# Nanobody substitutions against an archaeal DUF488 protein

The nanobody covered a mixed surface on a DUF488 domain-containing protein from Archaea, where loops bearing tryptophans and aliphatic side chains lay beside helices rich in charged residues. All structures and binding effects described here were computed, and none was measured at the bench.

Target sequence: MQIEKTVYDKRSTSDGKRILAMRLWPRGVRKESIDLWLKDVGTNRELIKDWKAGNVTRAQYEKRYNIDMKGELQRKLVKEIADYARAGPITLLCSCKDPNTCHRSLLKTLVEAEL

Starting nanobody: QVQLVESGGGLVQAGGSLRLSCAASGFPVRFYAMAWFRRAPGKEREFVAYIRGPRGITEYTDSVKGRFTISRDHAKNTVSLQMNSLRPEDTAVYYCAKSFTISPFDVDYWGQGTRVTVSA

This is the structural model for those sequences.
């Protein structure tokens, strides 16, 4: 399971299943570049607003994202992503350039706990 | 090119059984939400059943629970609907559908449909 690519990076065979983890479909992304859209494991709208406004630290962002992923639907989706990861290569995508400054690294940790 | 082709429809008496099949090409069915919908004469298309994910998670509309079973065959790349204890109200055109999310309602490809008629 990799998180090094953004949704804008060209598909390669090593990507495997390309899973988009964003609440909103990113501008300029073709449907064919994404294999599965799992919007409910993206950062929720209120947290995005607070993050963009500079109203939360990275630590507060991480805490709030991880709490949100404890929701009933989110727990099921994290387990389902783990099922895809066991079945073959996957890539978790969002529009952020650095995976360590967005939710992709947090989501990867949550999925790995289910492997 | 994505394509869905349904087969197995026909005429059957109430209490009988039919097995519908959907042959998929252009994608592996095991990794997507695959669904059956139906449209009865004069009614809107309604959800019947879906199967998704590598483990084959299933869900059914209440009126078919216990009578219908959705399944898939990874080697043949097909999705099937076993319909038992058929009733006249099951009369409809049945459609195979592929979703691009985990919801059966986010359909990006439809089959052309296969007709099922259940006589009293």
């Amino acid at each position: 399971m990799q998180i090094e690519k953004t949704v804008y990076d060209k598909r390669s065979t090593s990507d495997g299943k390309r899973i988009l983890a964003m609440r909103l479909w990113p501008r300029g992304v073709r449907k064919e570049s994404i294999d599965l859209w799992l919007k409910d494991v993206g950062t929720n709208r209120e947290l995005i607003k607070d993050w963009k406004a500079g109203n939360v630290t990275r630590a507060q962002y991480e805490k709030r994202y991880n709490i949100d992923m404890k929701g009933e639907l989110q727990r099921k989706l994290v387990k389902e992503i783990a099922d895809y990861a066991r079945a073959g290569p996957i890539t978790l995508l969002c529009s952020c350039k650095d995976p360590n400054t967005c939710h992709r690294s947090l989501l990867k940790t949550l999925v790995e706990a289910e492997l | 090119q994505v394509q869905l082709v349904e087969s197995g429809g026909g005429l059957v008496q109430a209490g009988g059984s039919l097995r519908l099949s959907c042959a998929a090409s252009g994608f592996p069915v095991r990794f997507y939400a695959m669904a059956w919908f139906r449209r009865a004469p004069g009614k809107e298309r309604e959800f019947v059943a879906y199967i998704r994910g590598p483990r084959g998670i299933t869900e059914y509309t209440d009126s078919v629970k216990g009578r219908f079973t959705i399944s898939r065959d990874h080697a043949k790349n097909t999705v099937s609907l076993q319909m038992n204890s058929l009733r006249p109200e099951d009369t409809a055109v049945y459609y195979c559908a592929k979703s691009f999310t985990i919801s059966p309602f986010d359909v990006d490809y439809w089959g052309q449909g296969t007709r099922v008629t259940v006589s009293a």

Numbering runs sequentially along each chain and follows no antibody scheme. Every substitution was made in the nanobody, and each round was compared with the parent, the best design up to that point.

## Round 1: G53W

G53W put a large indole in CDR2. The starting design had no reliable binding pose, so the glycine's contacts were unknown. The variant underperformed in silico. It too lacked a dependable pose, leaving no structural explanation.

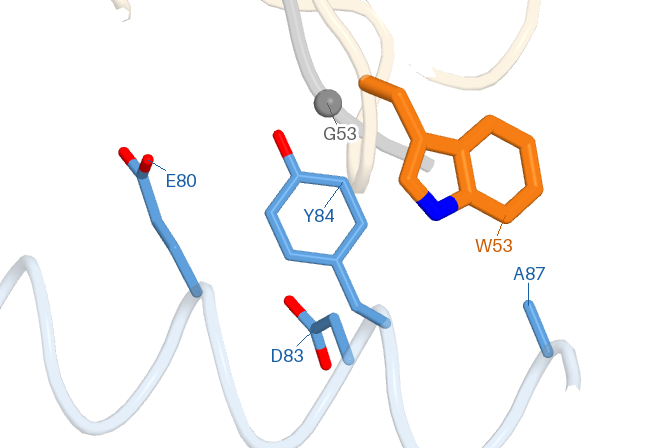
G53W near target E80, D83, Y84 and A87, with the old side chain in gray, the new one in orange and target residues in blue. Only one of the repeated predictions is pictured each time, with dashes for its possible hydrogen bonds; the text counts only contacts that most of the models share.

## Round 2: P54L+F100P+I102G

This round exchanged a CDR2 proline for leucine and replaced two large hydrophobic residues in CDR3, all without assignable contacts. Predicted affinity fell. The pose remained uncertain, and the three effects could not be separated.

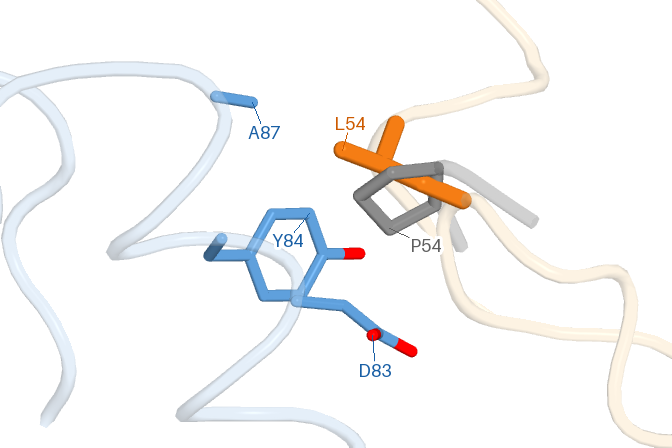
P54L beside target D83, Y84 and A87.

## Round 3: A33N

In CDR1, A33, whose partners were likewise unknown, became asparagine. The modelled interaction got far stronger, and the variant became the parent. A defined pose emerged, with N33 hydrogen-bonded to target Y84. The amide probably helped locate the nanobody through a bond that a methyl group cannot make.

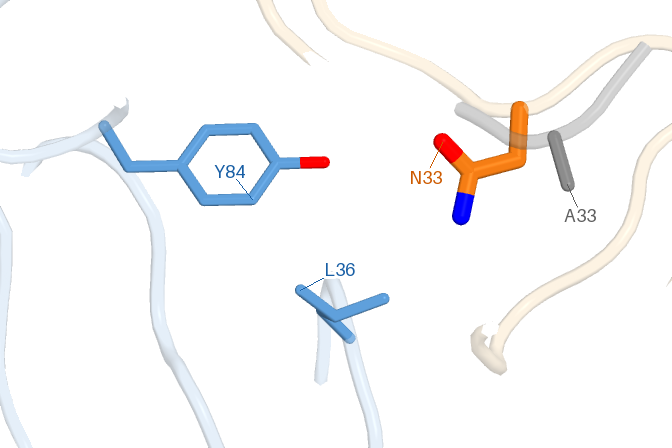
A33N with target L36 and Y84.

## Round 4: F100E

Glutamate replaced F100 in CDR3, which had rested against target W25 and W37 and shared a backbone hydrogen bond with the latter. The substitution was predicted to be very harmful. No reliable pose remained, plausibly because a carboxylate is costly to bury against tryptophans.

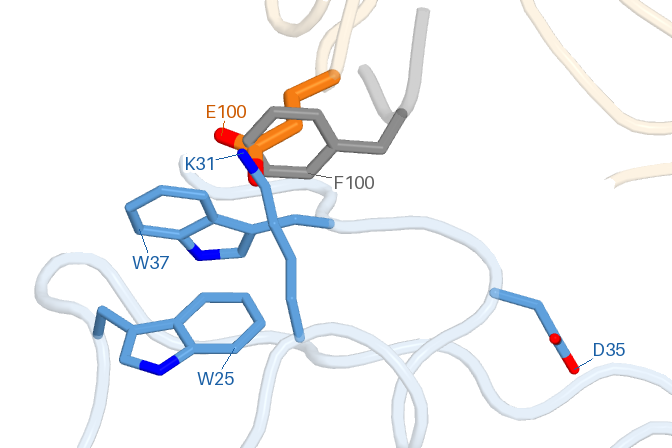
F100E among target W25, K31, D35 and W37.

## Round 5: Y32I+P54L

Before these substitutions, Y32 in CDR1 had packed against and hydrogen-bonded to target D35, while P54 lay on target D83 and Y84. Predicted affinity rose, and both were carried forward.

I32 made no persistent contact, L54 kept the proline's partners, and nanobody F31 gained packing against target Y84. Leucine may have fitted the helix better or relaxed CDR2, offsetting the lost tyrosine contacts, but neither substitution was tested alone.

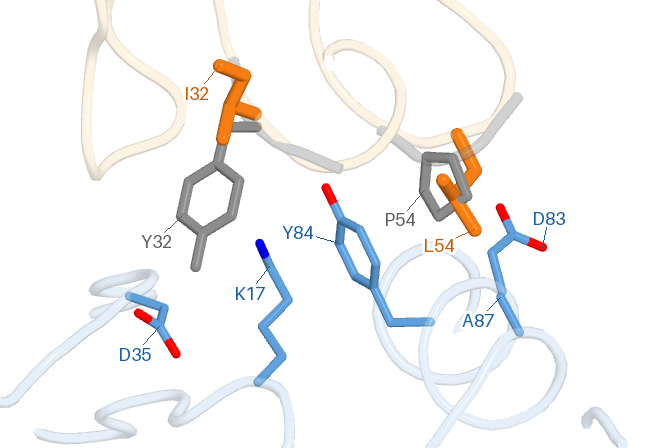
Y32I+P54L with target K17, D35, D83 and Y84.

## Round 6: I32Y+T101S+F105D

Tyrosine returned to position 32 alongside two CDR3 substitutions. Of the outgoing residues, only T101 had a steady contact, with target W37. The combination outperformed the parent in silico and replaced it.

Y32 regained target D35, including the hydrogen bond, and also packed against target K17. S101 and D105 only grazed target K39 and K31, respectively. Nanobody F31 switched its backbone hydrogen bond from target K17 to Y84, while nanobody F100 reached target I34 and lost its backbone bond to target W37. The restored tyrosine and an acid near a lysine could both have contributed.

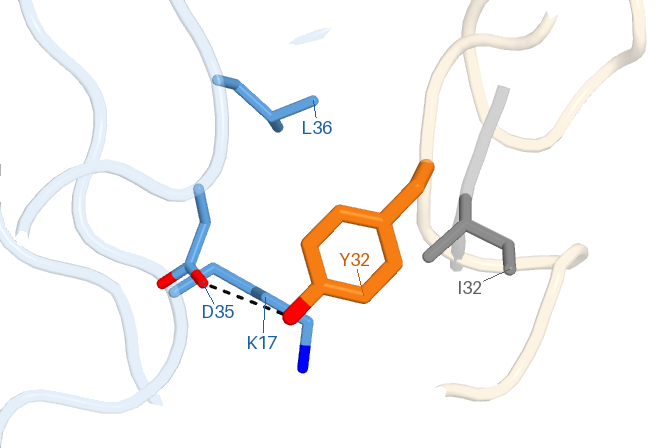
I32Y beside target K17, D35 and L36.

## Round 7: N33L+I102G

Leucine replaced N33, now only lightly touching target L36 and Y84, and glycine replaced I102, which had no stable partner. The variant was far inferior by the score and could not be placed reliably. Loss of the polar amide or a more flexible CDR3 might have been responsible.

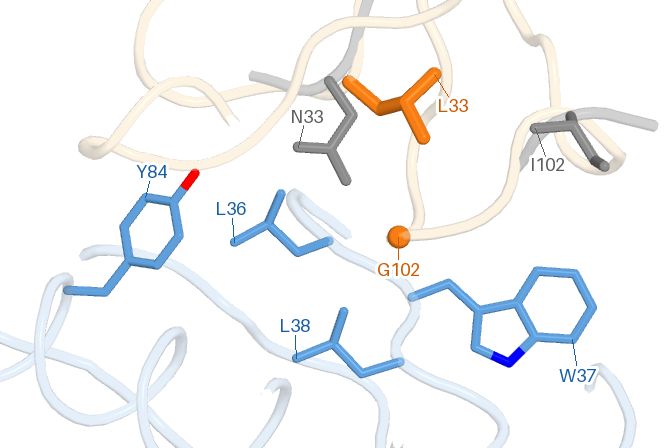
N33L+I102G laid onto the parent's pose, near target L36, W37, L38 and Y84.

## Round 8: N33A+I102S+V107A

N33 reverted to alanine, the unengaged I102 became serine, and alanine replaced V107, whose backbone in CDR3 had hydrogen-bonded to target K31. Predicted affinity fell steeply, and the pose became uncertain. Round 3 made the loss of asparagine the leading suspect, though the other substitutions may have added to it.

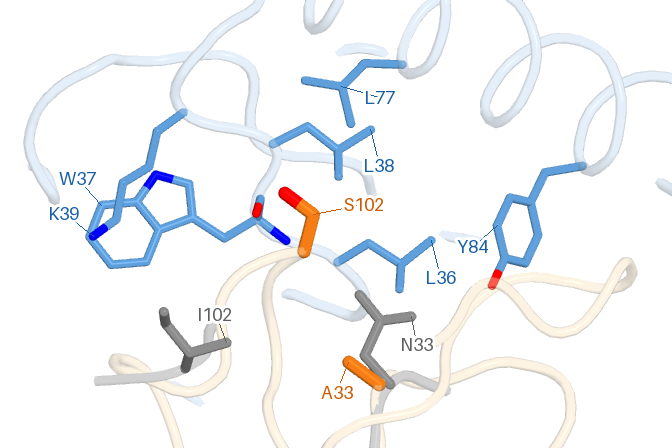
N33A+I102S superposed on the parent's pose, with target L36, W37, L77 and Y84.

## Round 9: S101T+I102T+D105Y

These CDR3 substitutions replaced residues with little direct involvement: S101 and D105 had brushed target lysines, and I102 had no regular contact. The modelled interaction got much weaker.

T101 packed against target W37, T102 grazed target L38 and L77, and Y105 found no partner. The backbone bonds of nanobody F31 and F100 reverted to their arrangement before round 6, and CDR1 lost its packing against target K17. That shift may have cost more than the threonines supplied.

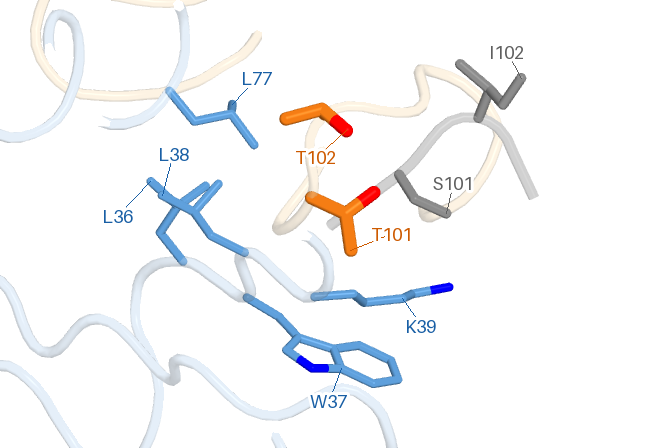
S101T+I102T with target W37, L38, K39 and L77.

## Round 10: L54I+R55S+V107A

In CDR2, L54 had covered target D83 and Y84, and R55 had formed a salt bridge with target D83, despite lying near target R86. Their replacement, together with that of V107 beside target K31, was predicted to be very harmful. No trustworthy pose was found. Losing the salt bridge was a plausible cause, although altered branching at 54 or the smaller residue at 107 could also have mattered.

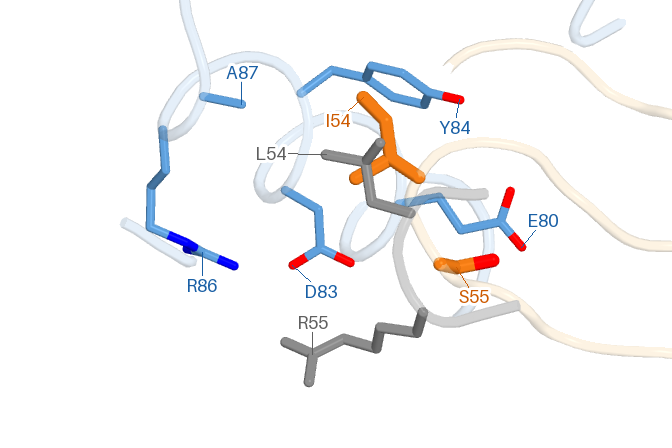
L54I+R55S laid onto the parent's pose, beside target E80, D83, Y84 and R86.

## Round 11: S99V+I102T+D105Y

Neither S99 nor I102 in CDR3 had held a steady contact, and D105 had just reached target K31. Substituting all three lowered predicted affinity.

T102 packed against target L77, V99 and Y105 stayed unengaged, and nanobody S101 settled on target W37 as the older backbone bonds returned. The loss was milder than in round 9, hinting that serine suited position 101 better than threonine, though S99V confounded the comparison.

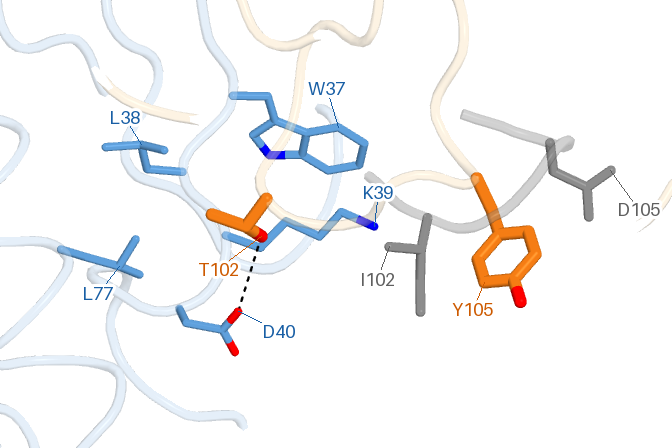
I102T+D105Y near target W37, L38, K39 and L77, with the parent laid onto the new pose.

## Round 12: S103D+D105Y

This pair added an acid at S103, a CDR3 residue without a lasting contact, and removed the one near target K31. The variant was inferior by the score. Neither new residue engaged the target, and the surrounding contacts shifted as in round 11. An aspartate at 103 apparently could not stand in for one at 105.

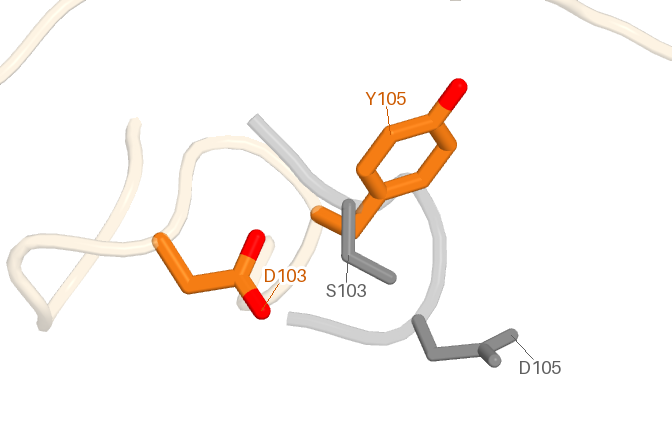
S103D+D105Y with the parent laid onto the new pose and no target residue close enough to draw.

## Round 13: S99V+D105Y

The noncontacting S99 and the lightly contacting D105 were replaced again, this time with I102 retained. The modelled interaction got weaker. Neither V99 nor Y105 held a contact, and the same rearrangement appeared, so I102T was not required for it.

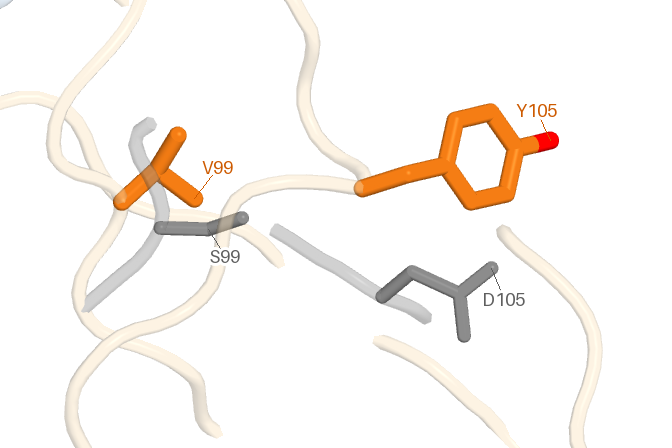
S99V+D105Y with the parent superposed on the new pose, too far from the target for any of its residues to appear.

## Round 14: R52W+V107I

Tryptophan replaced R52 in CDR2, which had packed against target E80 and formed a salt bridge with it. Isoleucine replaced V107, the backbone partner of target K31. Predicted affinity fell sharply.

W52 lay against target K76 and E80, and nanobody L54 gained a backbone bond to that glutamate. However, I107 had no steady contact, and CDR1 shifted as in round 9. The added contacts seemingly could not repay the lost salt bridge and bond to target K31.

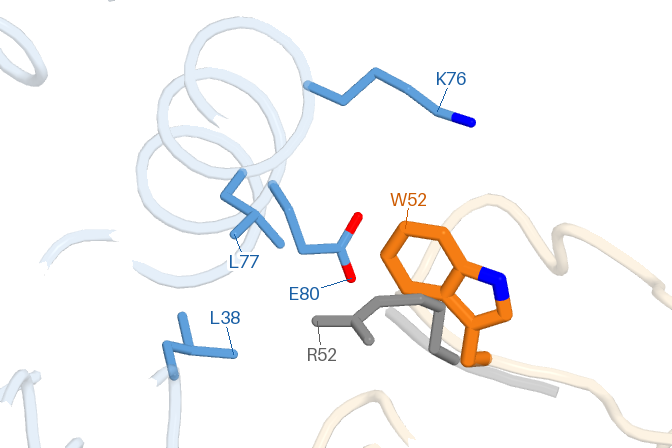
R52W among target L38, K76, L77 and E80.

## Round 15: S103N+D105Y

The unengaged S103 became asparagine, while tyrosine again replaced D105 near target K31. The variant underperformed in silico. Neither residue found a steady partner, and the round 11 rearrangement recurred. D105Y was the likely common liability, although it was never tested alone.

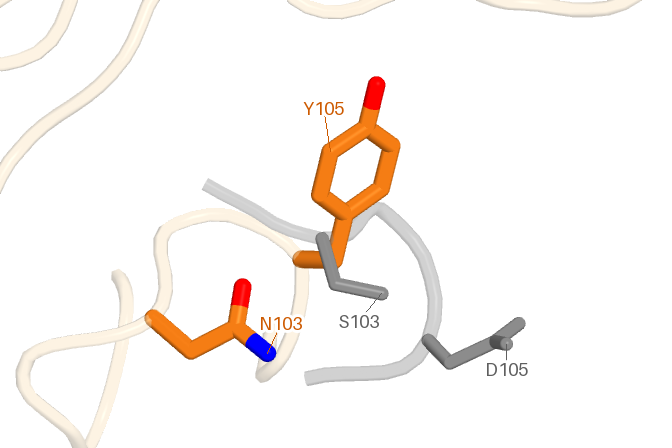
S103N+D105Y with the parent laid onto the new pose and no target residue within drawing range.

## Round 16: F100Y

F100Y added a hydroxyl to the ring nestled among target W25, K31, I34, L36 and W37. It was predicted to be very harmful, and no reliable pose survived. The pocket probably lacked either room or a hydrogen-bonding partner for the extra group.

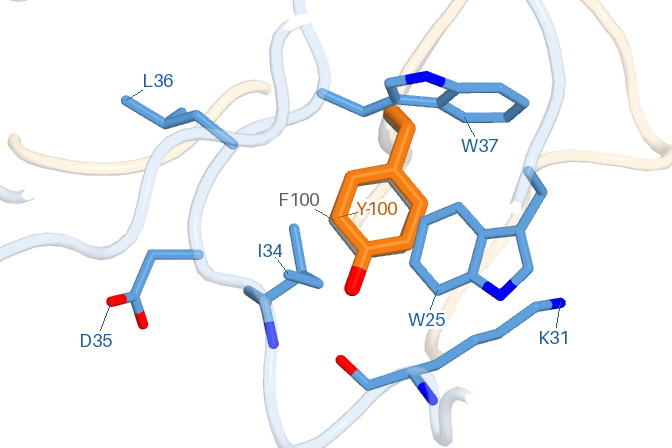
F100Y laid onto the parent's pose, among target W25, K31, I34, L36 and W37.

## The resulting design: A33N+P54L+T101S+F105D

The round 6 variant was the best overall. It was far superior to the start by the score, and its interface was predicted with confidence.

Final nanobody: QVQLVESGGGLVQAGGSLRLSCAASGFPVRFYNMAWFRRAPGKEREFVAYIRGLRGITEYTDSVKGRFTISRDHAKNTVSLQMNSLRPEDTAVYYCAKSFSISPDDVDYWGQGTRVTVSA

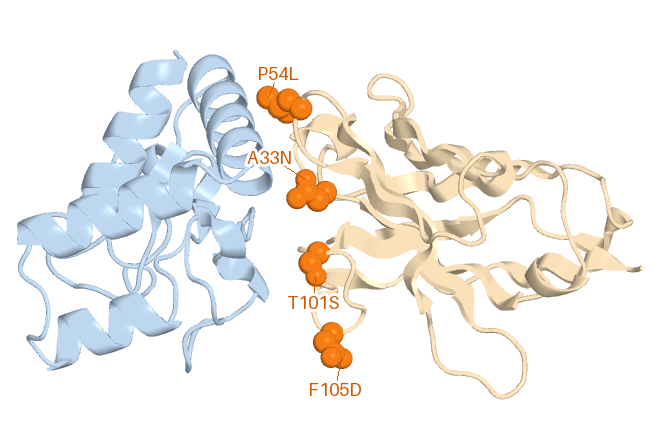
The final complex, with the target in pale blue, the nanobody in pale orange and side chains that differ from the start as orange spheres.

## What the predictions favored

The clearest preferences, each supported by single substitutions, were phenylalanine at nanobody position 100, against target W25 and W37, and asparagine at nanobody position 33, near target Y84.

Around these, the favored nanobody placed aromatic F31 on target K17 and Y84, aromatic Y32 on target K17 and D35, and hydrophobic L54 on target D83 and Y84. Its R52, R55 and D106 formed salt bridges with target E80, D83 and K39, respectively, and its V107 backbone bonded to target K31. A small serine at 101 and an acid at 105 also appeared preferable, though only on evidence from combined substitutions.

The predictions argued against a charge or hydroxyl at 100 and, in the starting design, tryptophan at 53. They also disfavored combinations that removed N33 or a CDR2 arginine, replaced I102 or V107, or put tyrosine at 105.